# Mutating a minibinder against a PIN family toxin

The target was the putative PIN family toxin component of a toxin-antitoxin system. Its binding site was a largely helical surface, where aliphatic and aromatic side chains lay among polar and charged ones.

Target sequence: MPVVVIDTNLIIAGRWKRDSSSNRIIDRVIEGKLKAVYTTETKNENLYILEKVKAPKDYIDKILRFYRVSKKVYSKRKITACPDKADNRFLEVAVAGKADYIITSDRDLLDMREFEGVKILKPGAFERLYNIHFGR

Starting minibinder, 91 residues: GLSPAERRRLQLRLMVAQMLLAVRLMEALNGNDNDDPSQENIVYSDADIARYGAMSFKEARREYRANPKKFKSRKGLQKEIDRLEARLAAQ

This is the structural model for those sequences.
């Protein structure tokens, strides 16, 4: 079972793009077919923002369920590989959680292709890979 | 009540206002809080709304960091969200 980090921007953006690869990947995690890792900080930031922007209750409940089934990790390593500090936090989560993939639409992360064995993919690319190699 | 076209227009404006508020909140958490009362009165044209609506959340954050003075304040965005929700709920 692959272990993924889902870029927090995708979780927030999923409020507006319900029929998307990102939302289907979140569904696979909720169903127990993928494992996701997160930190308390990224979870709290996402939930705070979704509540402040008045995201629909059904979406907030979905994201709460996503975090409930996901694995909380702690990172004390500081990574400075990306210019954007927020992007470096996803690398930190991935290393701490021994993730196989980071799923993101961020070009700065995608241009890296890989970091210390962690592959960096767009949601659509990961979904295609998952259907071929993991979702038999 | 609202025509289907007017409903679509207001829904897009609501979606953009919510996304821009999310941008401000995320950037404030990262130490980039440039909120200013003069930004409460910024008005977005339909062309502005279409442009923001075509952006990813990350692209909008990048644009905010490059020119925060073009962004409506948190208070202004919250008022706009409240007004748009009331209009959409009223039929």
């Amino acid at each position: 079972m692959p272990v993924v980090v889902i870029d927090t921007n995708l979780i927030i953006a999923g409020r507006w793009k319900r029929d998307s690869s990102s939302n289907r990947i979140i569904d696979r995690v909720i169903e127990g077919k993928l494992k996701a890792v997160y930190t308390t900080e990224t979870k709290n930031e996402n939930l705070y923002i979704l509540e402040k922007v008045k995201a629909p209750k059904d979406y907030i409940d979905k994201i709460l369920r996503f975090y409930r089934v996901s694995k909380k990790v702690y990172s004390k390593r500081k990574i400075t590989a990306c210019p954007d500090k927020a992007d470096n936090r996803f690398l930190e989560v991935a290393v701490a959680g021994k993730a196989d993939y980071i799923i993101t639409s961020d070009r700065d992360l995608l241009d890296m292709r890989e970091f210390e064995g962690v592959k960096i993919l767009k949601p659509g690319a990961f979904e295609r890979l998952y259907n071929i190699h993991f979702g038999r | 009540g609202l025509s289907p076209a007017e409903r679509r227009r207001l829904q897009l404006r609501l979606m953009v206002a919510q996304m821009l508020l999310a941008v401000r909140l995320m950037e404030a958490l990262n130490g980039n809080d440039n909120d200013d009362p003069s930004q409460e009165n910024i008005v977005y044209s339909d062309a502005d709304i279409a442009r923001y609506g075509a952006m990813s959340f990350k692209e909008a954050r990048r644009e905010y960091r490059a020119n925060p003075k073009k962004f409506k304040s948190r208070k202004g965005l919250q008022k706009e969200i409240d007004r748009l929700e009331a209009r959409l709920a009223a039929q």

All structures here were modeled, so every effect on binding is a prediction and not a measurement.

Binder helix 1 initially lay across target Trp16, Val53, Tyr48 and Ile49. Helix 3 met target Asn9, Ile12 and several aspartates, while helix 4 paired with target Lys54. Each mutant was made from the baseline, meaning the best design up to that point, and all mutations were in the binder.

## Leu21Asp

Leu21, in helix 1, rested against target Val53. With aspartate in its place, the mutant ranked far worse and was discarded. No reliable bound arrangement emerged. A carboxylate beside valine would probably lose hydration without gaining a polar partner.

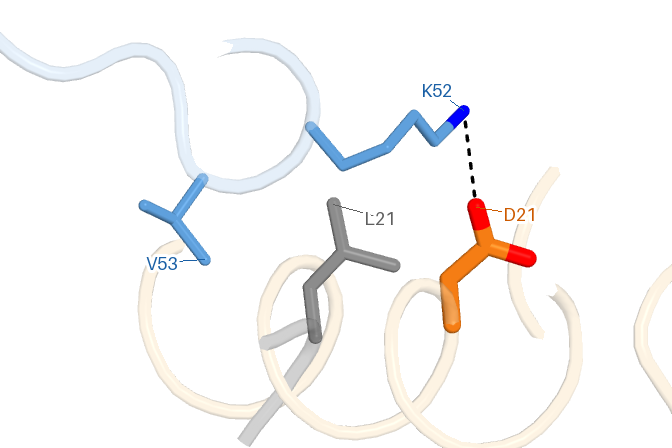
Leu21Asp is shown near target Lys52 and Val53, with the old side chain gray, the new one orange and target residues blue. In every panel, a dashed line is a polar contact in that particular model; a bond that most other predictions lack is treated as absent in the text.

## Ala22Met and Arg61Asn

Ala22 in helix 1 only grazed target Ile12, Ile49 and Val53, as Arg61 in helix 3 did target Asn9. The pair was predicted to diminish binding, and the baseline stood.

Met22 reached target Asn9, Ile12 and Trp16, while Asn61 had no lasting partner. However, binder Met15 lost its packing and Gln18 its hydrogen bonds. The longer side chain at 22 may have displaced this stretch of helix.

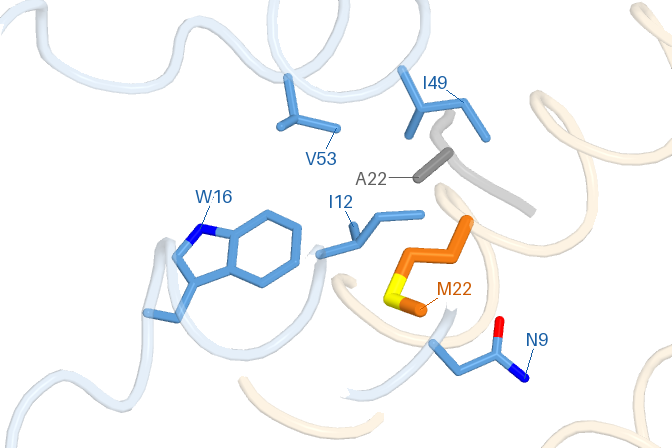
Ala22Met is shown among target Asn9, Ile12, Trp16, Ile49 and Val53.

## Met19Trp, Arg61Trp, Arg62His and Arg65Tyr

Met19 in helix 1 lay against target Trp16. In helix 3, Arg61 brushed target Asn9, while Arg62 and Arg65 formed salt bridges with target Asp108 and Asp84, respectively. This mutant ranked lower and was dropped.

Trp19 still met target Trp16, but none of the new helix 3 residues held a contact. Trading salt bridges for unengaged rings plausibly contributed to the decline.

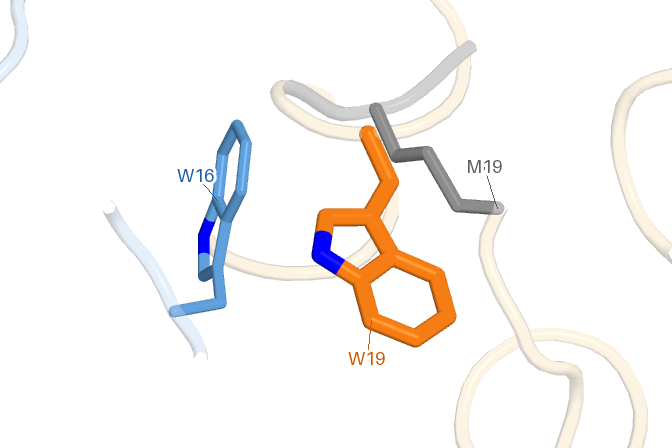
Met19Trp is shown beside target Trp16.

## Leu25Arg

Leu25, in helix 1, nestled against target Tyr48 and Lys52. Arginine was predicted to be severely damaging, so leucine stayed. The mutant could not be placed reliably on the target, perhaps because a long, positive side chain disrupted nonpolar packing and was repelled by Lys52.

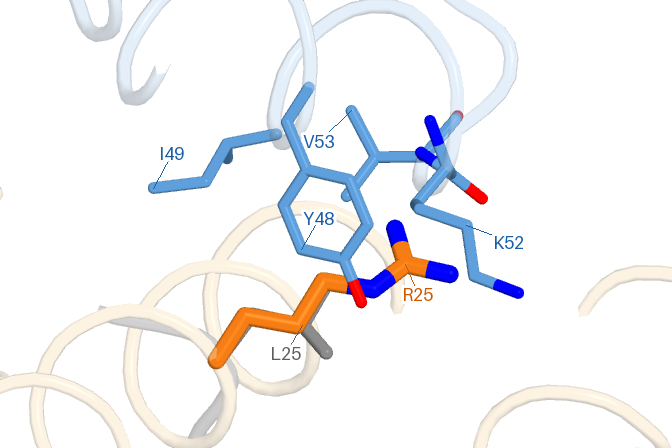
Leu25Arg is laid onto the earlier design's pose beside target Tyr48, Ile49, Lys52 and Val53.

## Gln18His and Arg62Pro

Gln18 in helix 1 touched target Trp16 and hydrogen-bonded to Arg15 and the backbone of Val53. Binder Arg62 paired with target Asp108. Predicted binding was essentially unchanged, and the baseline was retained.

His18 kept a hydrogen bond to target Arg15 and leaned on Val53, whereas Pro62 made no stable contact. Elsewhere, packing appeared at target Thr8, Leu10 and Ala86, and binder Asp82 lost its salt bridge to target Lys54. Gains and losses may have balanced.

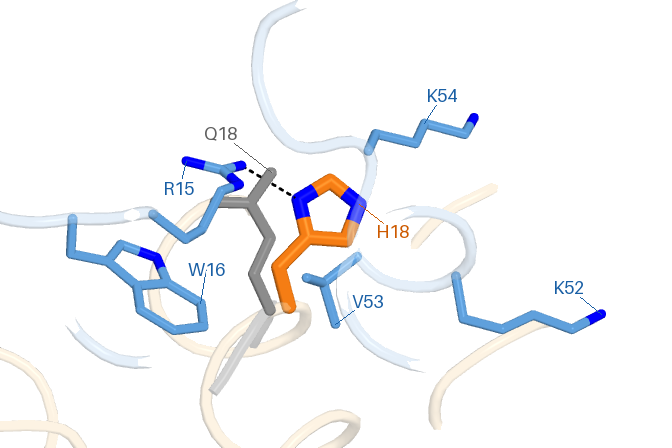
Gln18His is shown with target Arg15, Trp16 and Val53.

## Phe57Thr and Lys58Arg

In helix 3, Phe57 covered target Asn9 and Ile12, while Lys58 formed salt bridges with target Asp84 and Asp87 and touched Asp106. The mutations were predicted to be tolerated, without advantage, and were not kept.

Thr57 hydrogen-bonded to target Asn9, and Arg58 paired with target Asp106. These polar contacts apparently made up for those surrendered.

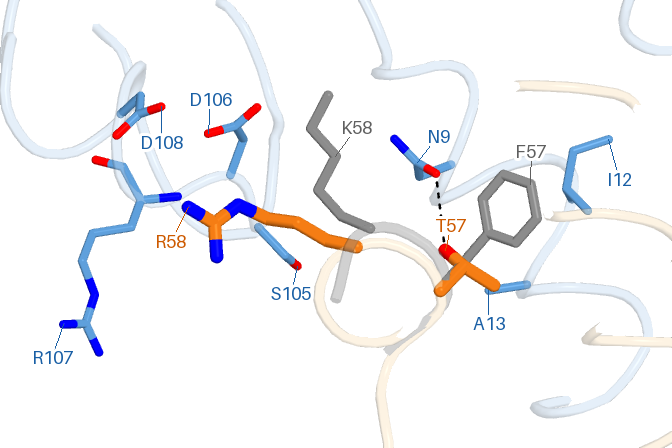
Phe57Thr and Lys58Arg are shown near target Asn9, Ile12 and Asp106.

## Phe57Leu

Phe57, still against target Asn9 and Ile12, was next changed alone. Leucine was predicted to boost binding, and this mutant became the baseline.

Leu57 kept both partners and added target Ala13. In helix 1, Asn30 gained hydrogen bonds to target Asp84 and the backbone of Ala86. A compact, branched side chain probably fitted this helical surface more closely than a flat ring.

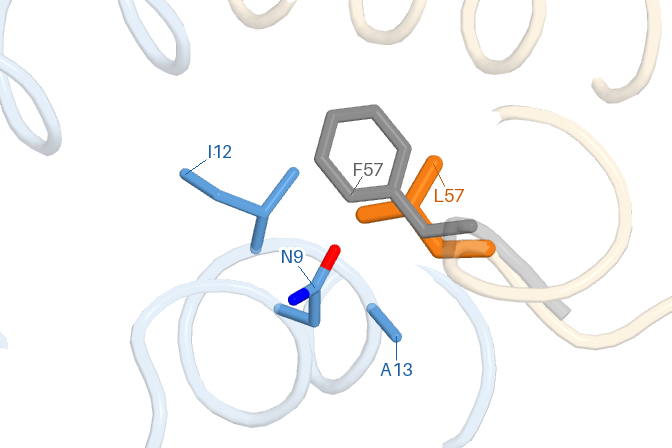
Phe57Leu is shown against target Asn9, Ile12 and Ala13.

## Leu29Phe and Asn30Ser

Leu29 in helix 1 contacted target Glu45 and Ile49, and its neighbor Asn30 held the hydrogen bonds just described. The double mutant ranked higher, and both mutations were carried forward.

Phe29 extended its packing to target Tyr48, which binder Leu25 also engaged again. Ser30 merely skimmed target Lys85 and Ala86. Fuller packing around the tyrosine seemed to outweigh the lost hydrogen bonds, although neither mutation was tested alone.

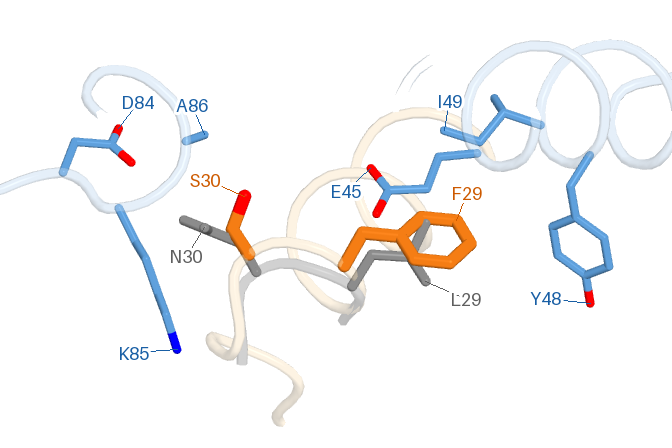
Leu29Phe and Asn30Ser are shown with target Glu45, Tyr48, Ile49, Asp84, Lys85 and Ala86.

## Phe29Lys and Glu85Phe

Phe29 spanned target Glu45, Tyr48 and Ile49, and Glu85 in helix 4 formed a salt bridge with target Lys54. Predicted binding was reduced, leaving the baseline in place.

Lys29 touched only target Glu45, with no salt bridge despite their opposite charges. Phe85 lay against target Lys54. The loss of nonpolar contact at 29 was a likely cause, though the change at 85 could have contributed.

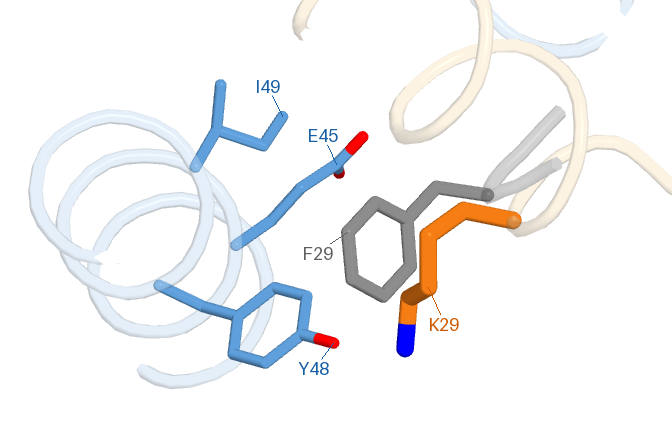
Phe29Lys is shown beside target Glu45, Tyr48 and Ile49.

## Lys58Arg and Arg65Leu

In this baseline, Lys58 paired with target Asp106, and Arg65 with target Asp84. The mutant ranked worse and was set aside.

Arg58 formed salt bridges with target Asp7, Asp87 and Asp106 and touched Asn9, but Leu65 found no steady partner. Since Arg58 had been tolerated in another combination, the missing link to target Asp84 was a reasonable suspect.

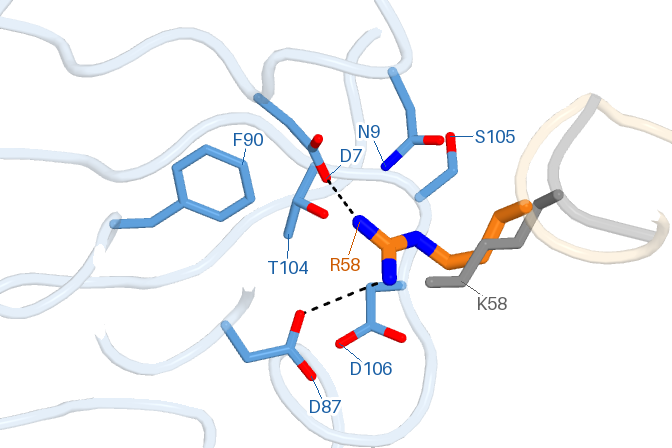
Lys58Arg is shown among target Asp7, Asn9, Asp87 and Asp106.

## Gln18Ile and Lys58Arg

Gln18 hydrogen-bonded to target Arg15 and the Val53 backbone while touching Trp16 and Val53. Binder Lys58 paired with target Asp106. Together, the mutations were predicted to be damaging, and neither was adopted.

Ile18 packed against target Arg15, Trp16 and Val53 without hydrogen bonding. Arg58 again engaged the target aspartates, and Arg62 gained salt bridges, yet packing was lost at target Thr8, Ala13 and Tyr48. Extra charge pairs apparently could not replace the lost hydrogen bonds and packing.

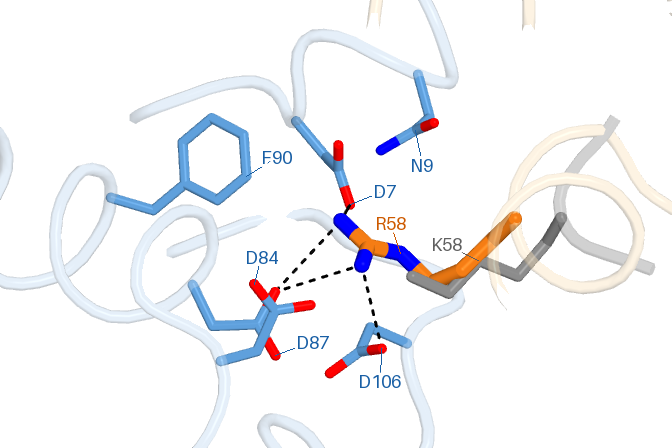
Lys58Arg is shown near target Asp7, Asn9, Asp84, Asp87 and Asp106.

## Phe29Gly and Leu57Glu

Phe29 covered target Glu45, Tyr48 and Ile49, and Leu57 covered target Asn9, Ile12 and Ala13. Predicted binding was greatly reduced, so both residues stayed.

Gly29 scarcely reached target Glu45, Glu57 retained only target Asn9, and binder Met26 lost target Thr8. Stripping nonpolar contact from both helices at once probably explained the size of the drop. Glycine may also have weakened helix 1.

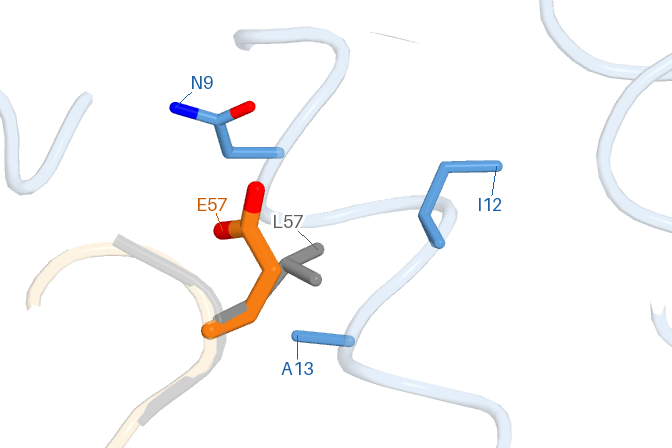
Leu57Glu is shown beside target Asn9, Ile12 and Ala13.

## Met15Tyr, Gln18Glu, Phe29Leu and Ile81Glu

In helix 1, Met15 touched target Trp16, Gln18 linked target Arg15, Trp16 and Val53, and Phe29 spanned target Glu45, Tyr48 and Ile49. Ile81 in helix 4 just reached target Lys54. The combination ranked lower and was not retained.

Tyr15 stayed on target Trp16, and Glu81 packed against target Lys54. Glu18 formed a salt bridge with target Arg15 and a hydrogen bond with Trp16. However, neither Leu29 nor Leu25 now covered target Tyr48, and the bond to the target Val53 backbone was gone. Such losses may have outweighed the polar gains.

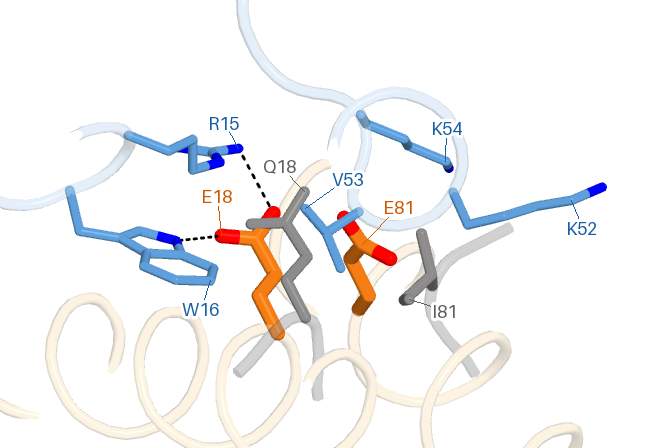
Gln18Glu and Ile81Glu are shown with target Arg15, Trp16, Val53 and Lys54.

## Gln18Phe, Ala22Leu, Leu25Glu and Glu85Gln

Gln18 engaged target Arg15, Trp16 and Val53, and Ala22 lightly touched target Ile12, Trp16, Ile49 and Val53. Leu25 sat against target Tyr48, Ile49 and Lys52, while Glu85 paired with target Lys54. This mutant ranked far lower and was discarded.

No dependable complex was obtained, so contacts could not explain the result. Charge at 25 and crowding at 22 would both be consistent with earlier mutants.

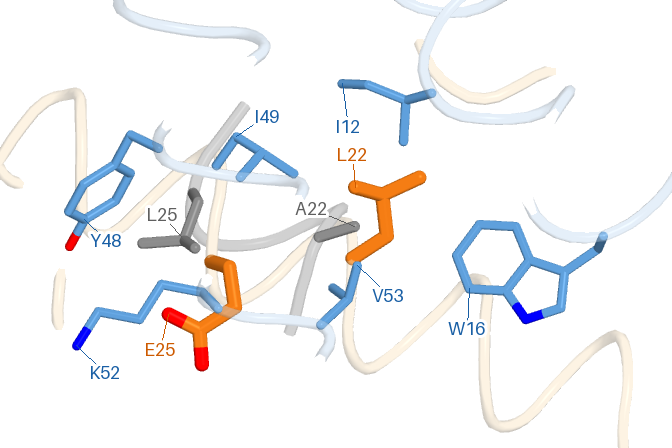
Ala22Leu and Leu25Glu are shown near target Ile12, Trp16, Tyr48, Ile49, Lys52 and Val53.

## Ser56Thr, Lys58Thr, Tyr64Met and Glu85Met

Ser56 in a loop and Tyr64 in helix 3 had no regular target partners. Lys58 and Glu85 formed salt bridges with target Asp106 and Lys54, respectively. The set was predicted to be advantageous and entered the baseline.

Thr56 and Met64 remained unengaged, Thr58 grazed target Asn9, and Met85 lay along target Lys54. Binder Asp82 lost its salt bridge, some packing on target Asn9 and Ile12 disappeared, and binder Arg62 approached the similarly charged target Arg107. These contacts did not explain the gain, but they suggested that the lost salt bridges were dispensable.

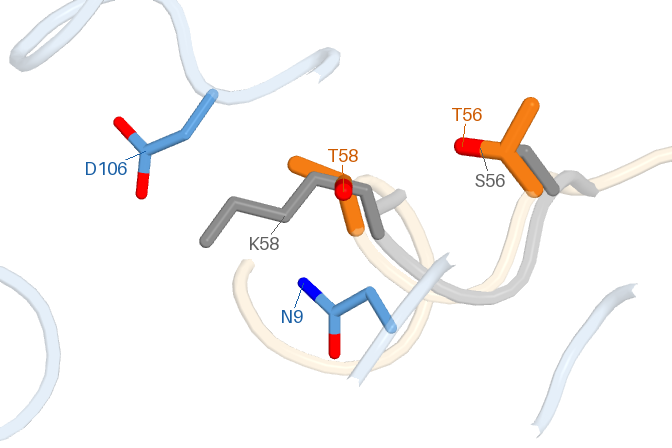
Lys58Thr and Ser56Thr are shown with target Asn9 and Asp106.

## Met26Leu and Leu57Phe

Met26 in helix 1 contacted target Thr8, Asn9 and Ile49, and Leu57 met target Ile12 and Ala13. The pair was predicted to diminish binding, and the baseline held.

Leu26 kept the same partners, while Phe57 added target Asn9 and Trp16. Broader contact evidently did not ensure a closer fit. The result agreed with the earlier preference for leucine at 57, although a cost at 26 could not be excluded.

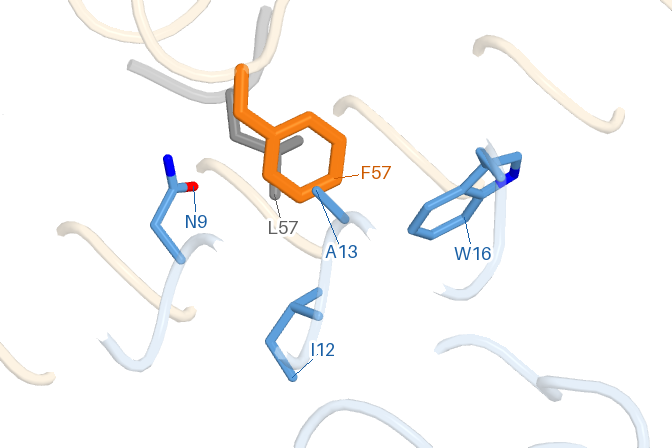
Leu57Phe is shown against target Asn9, Ile12, Ala13 and Trp16.

## The resulting design

The best design carried Leu29Phe, Asn30Ser, Ser56Thr, Phe57Leu, Lys58Thr, Tyr64Met and Glu85Met. It ranked far better than the starting minibinder, and its interface was predicted with confidence.

Final sequence: GLSPAERRRLQLRLMVAQMLLAVRLMEAFSGNDNDDPSQENIVYSDADIARYGAMTLTEARREMRANPKKFKSRKGLQKEIDRLMARLAAQ

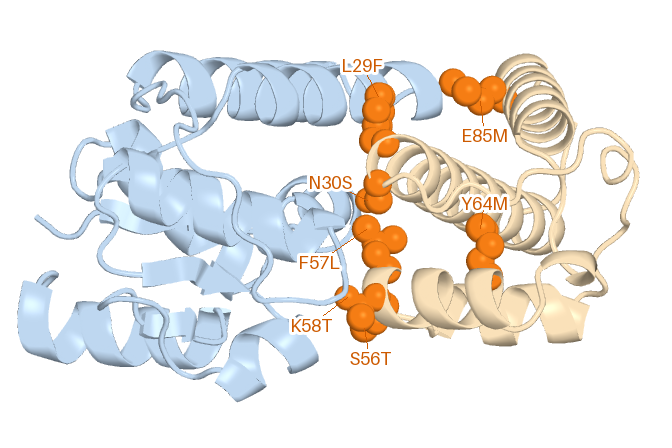
The whole final complex is shown with the target pale blue, the binder pale orange and the mutated side chains as orange spheres.

## What this target wants from a binder

The predictions favored a nonpolar face on binder helix 1: Met15 and Met19 against target Trp16, Leu21 against target Val53, and Leu25, Met26 and an aromatic Phe29 around target Tyr48 and Ile49. Within that face, they appeared to prefer a small residue at 22 and a neutral hydrogen-bonding one, glutamine or histidine, at 18.

On helix 3, leucine at 57, facing target Ile12 and Ala13, gave the only predicted gain traced to a single mutation. Arg65 seemed worth keeping opposite target Asp84, whereas the best design needed no salt bridge at binder positions 58, 62 or 85.

The clearest thing to avoid was charge at binder positions 21 and 25. Combinations that placed charge at 29 or 57, removed the ring at 29, or enlarged 22 also ranked lower. Overall, the predictions favored well-fitted nonpolar packing over additional salt bridges.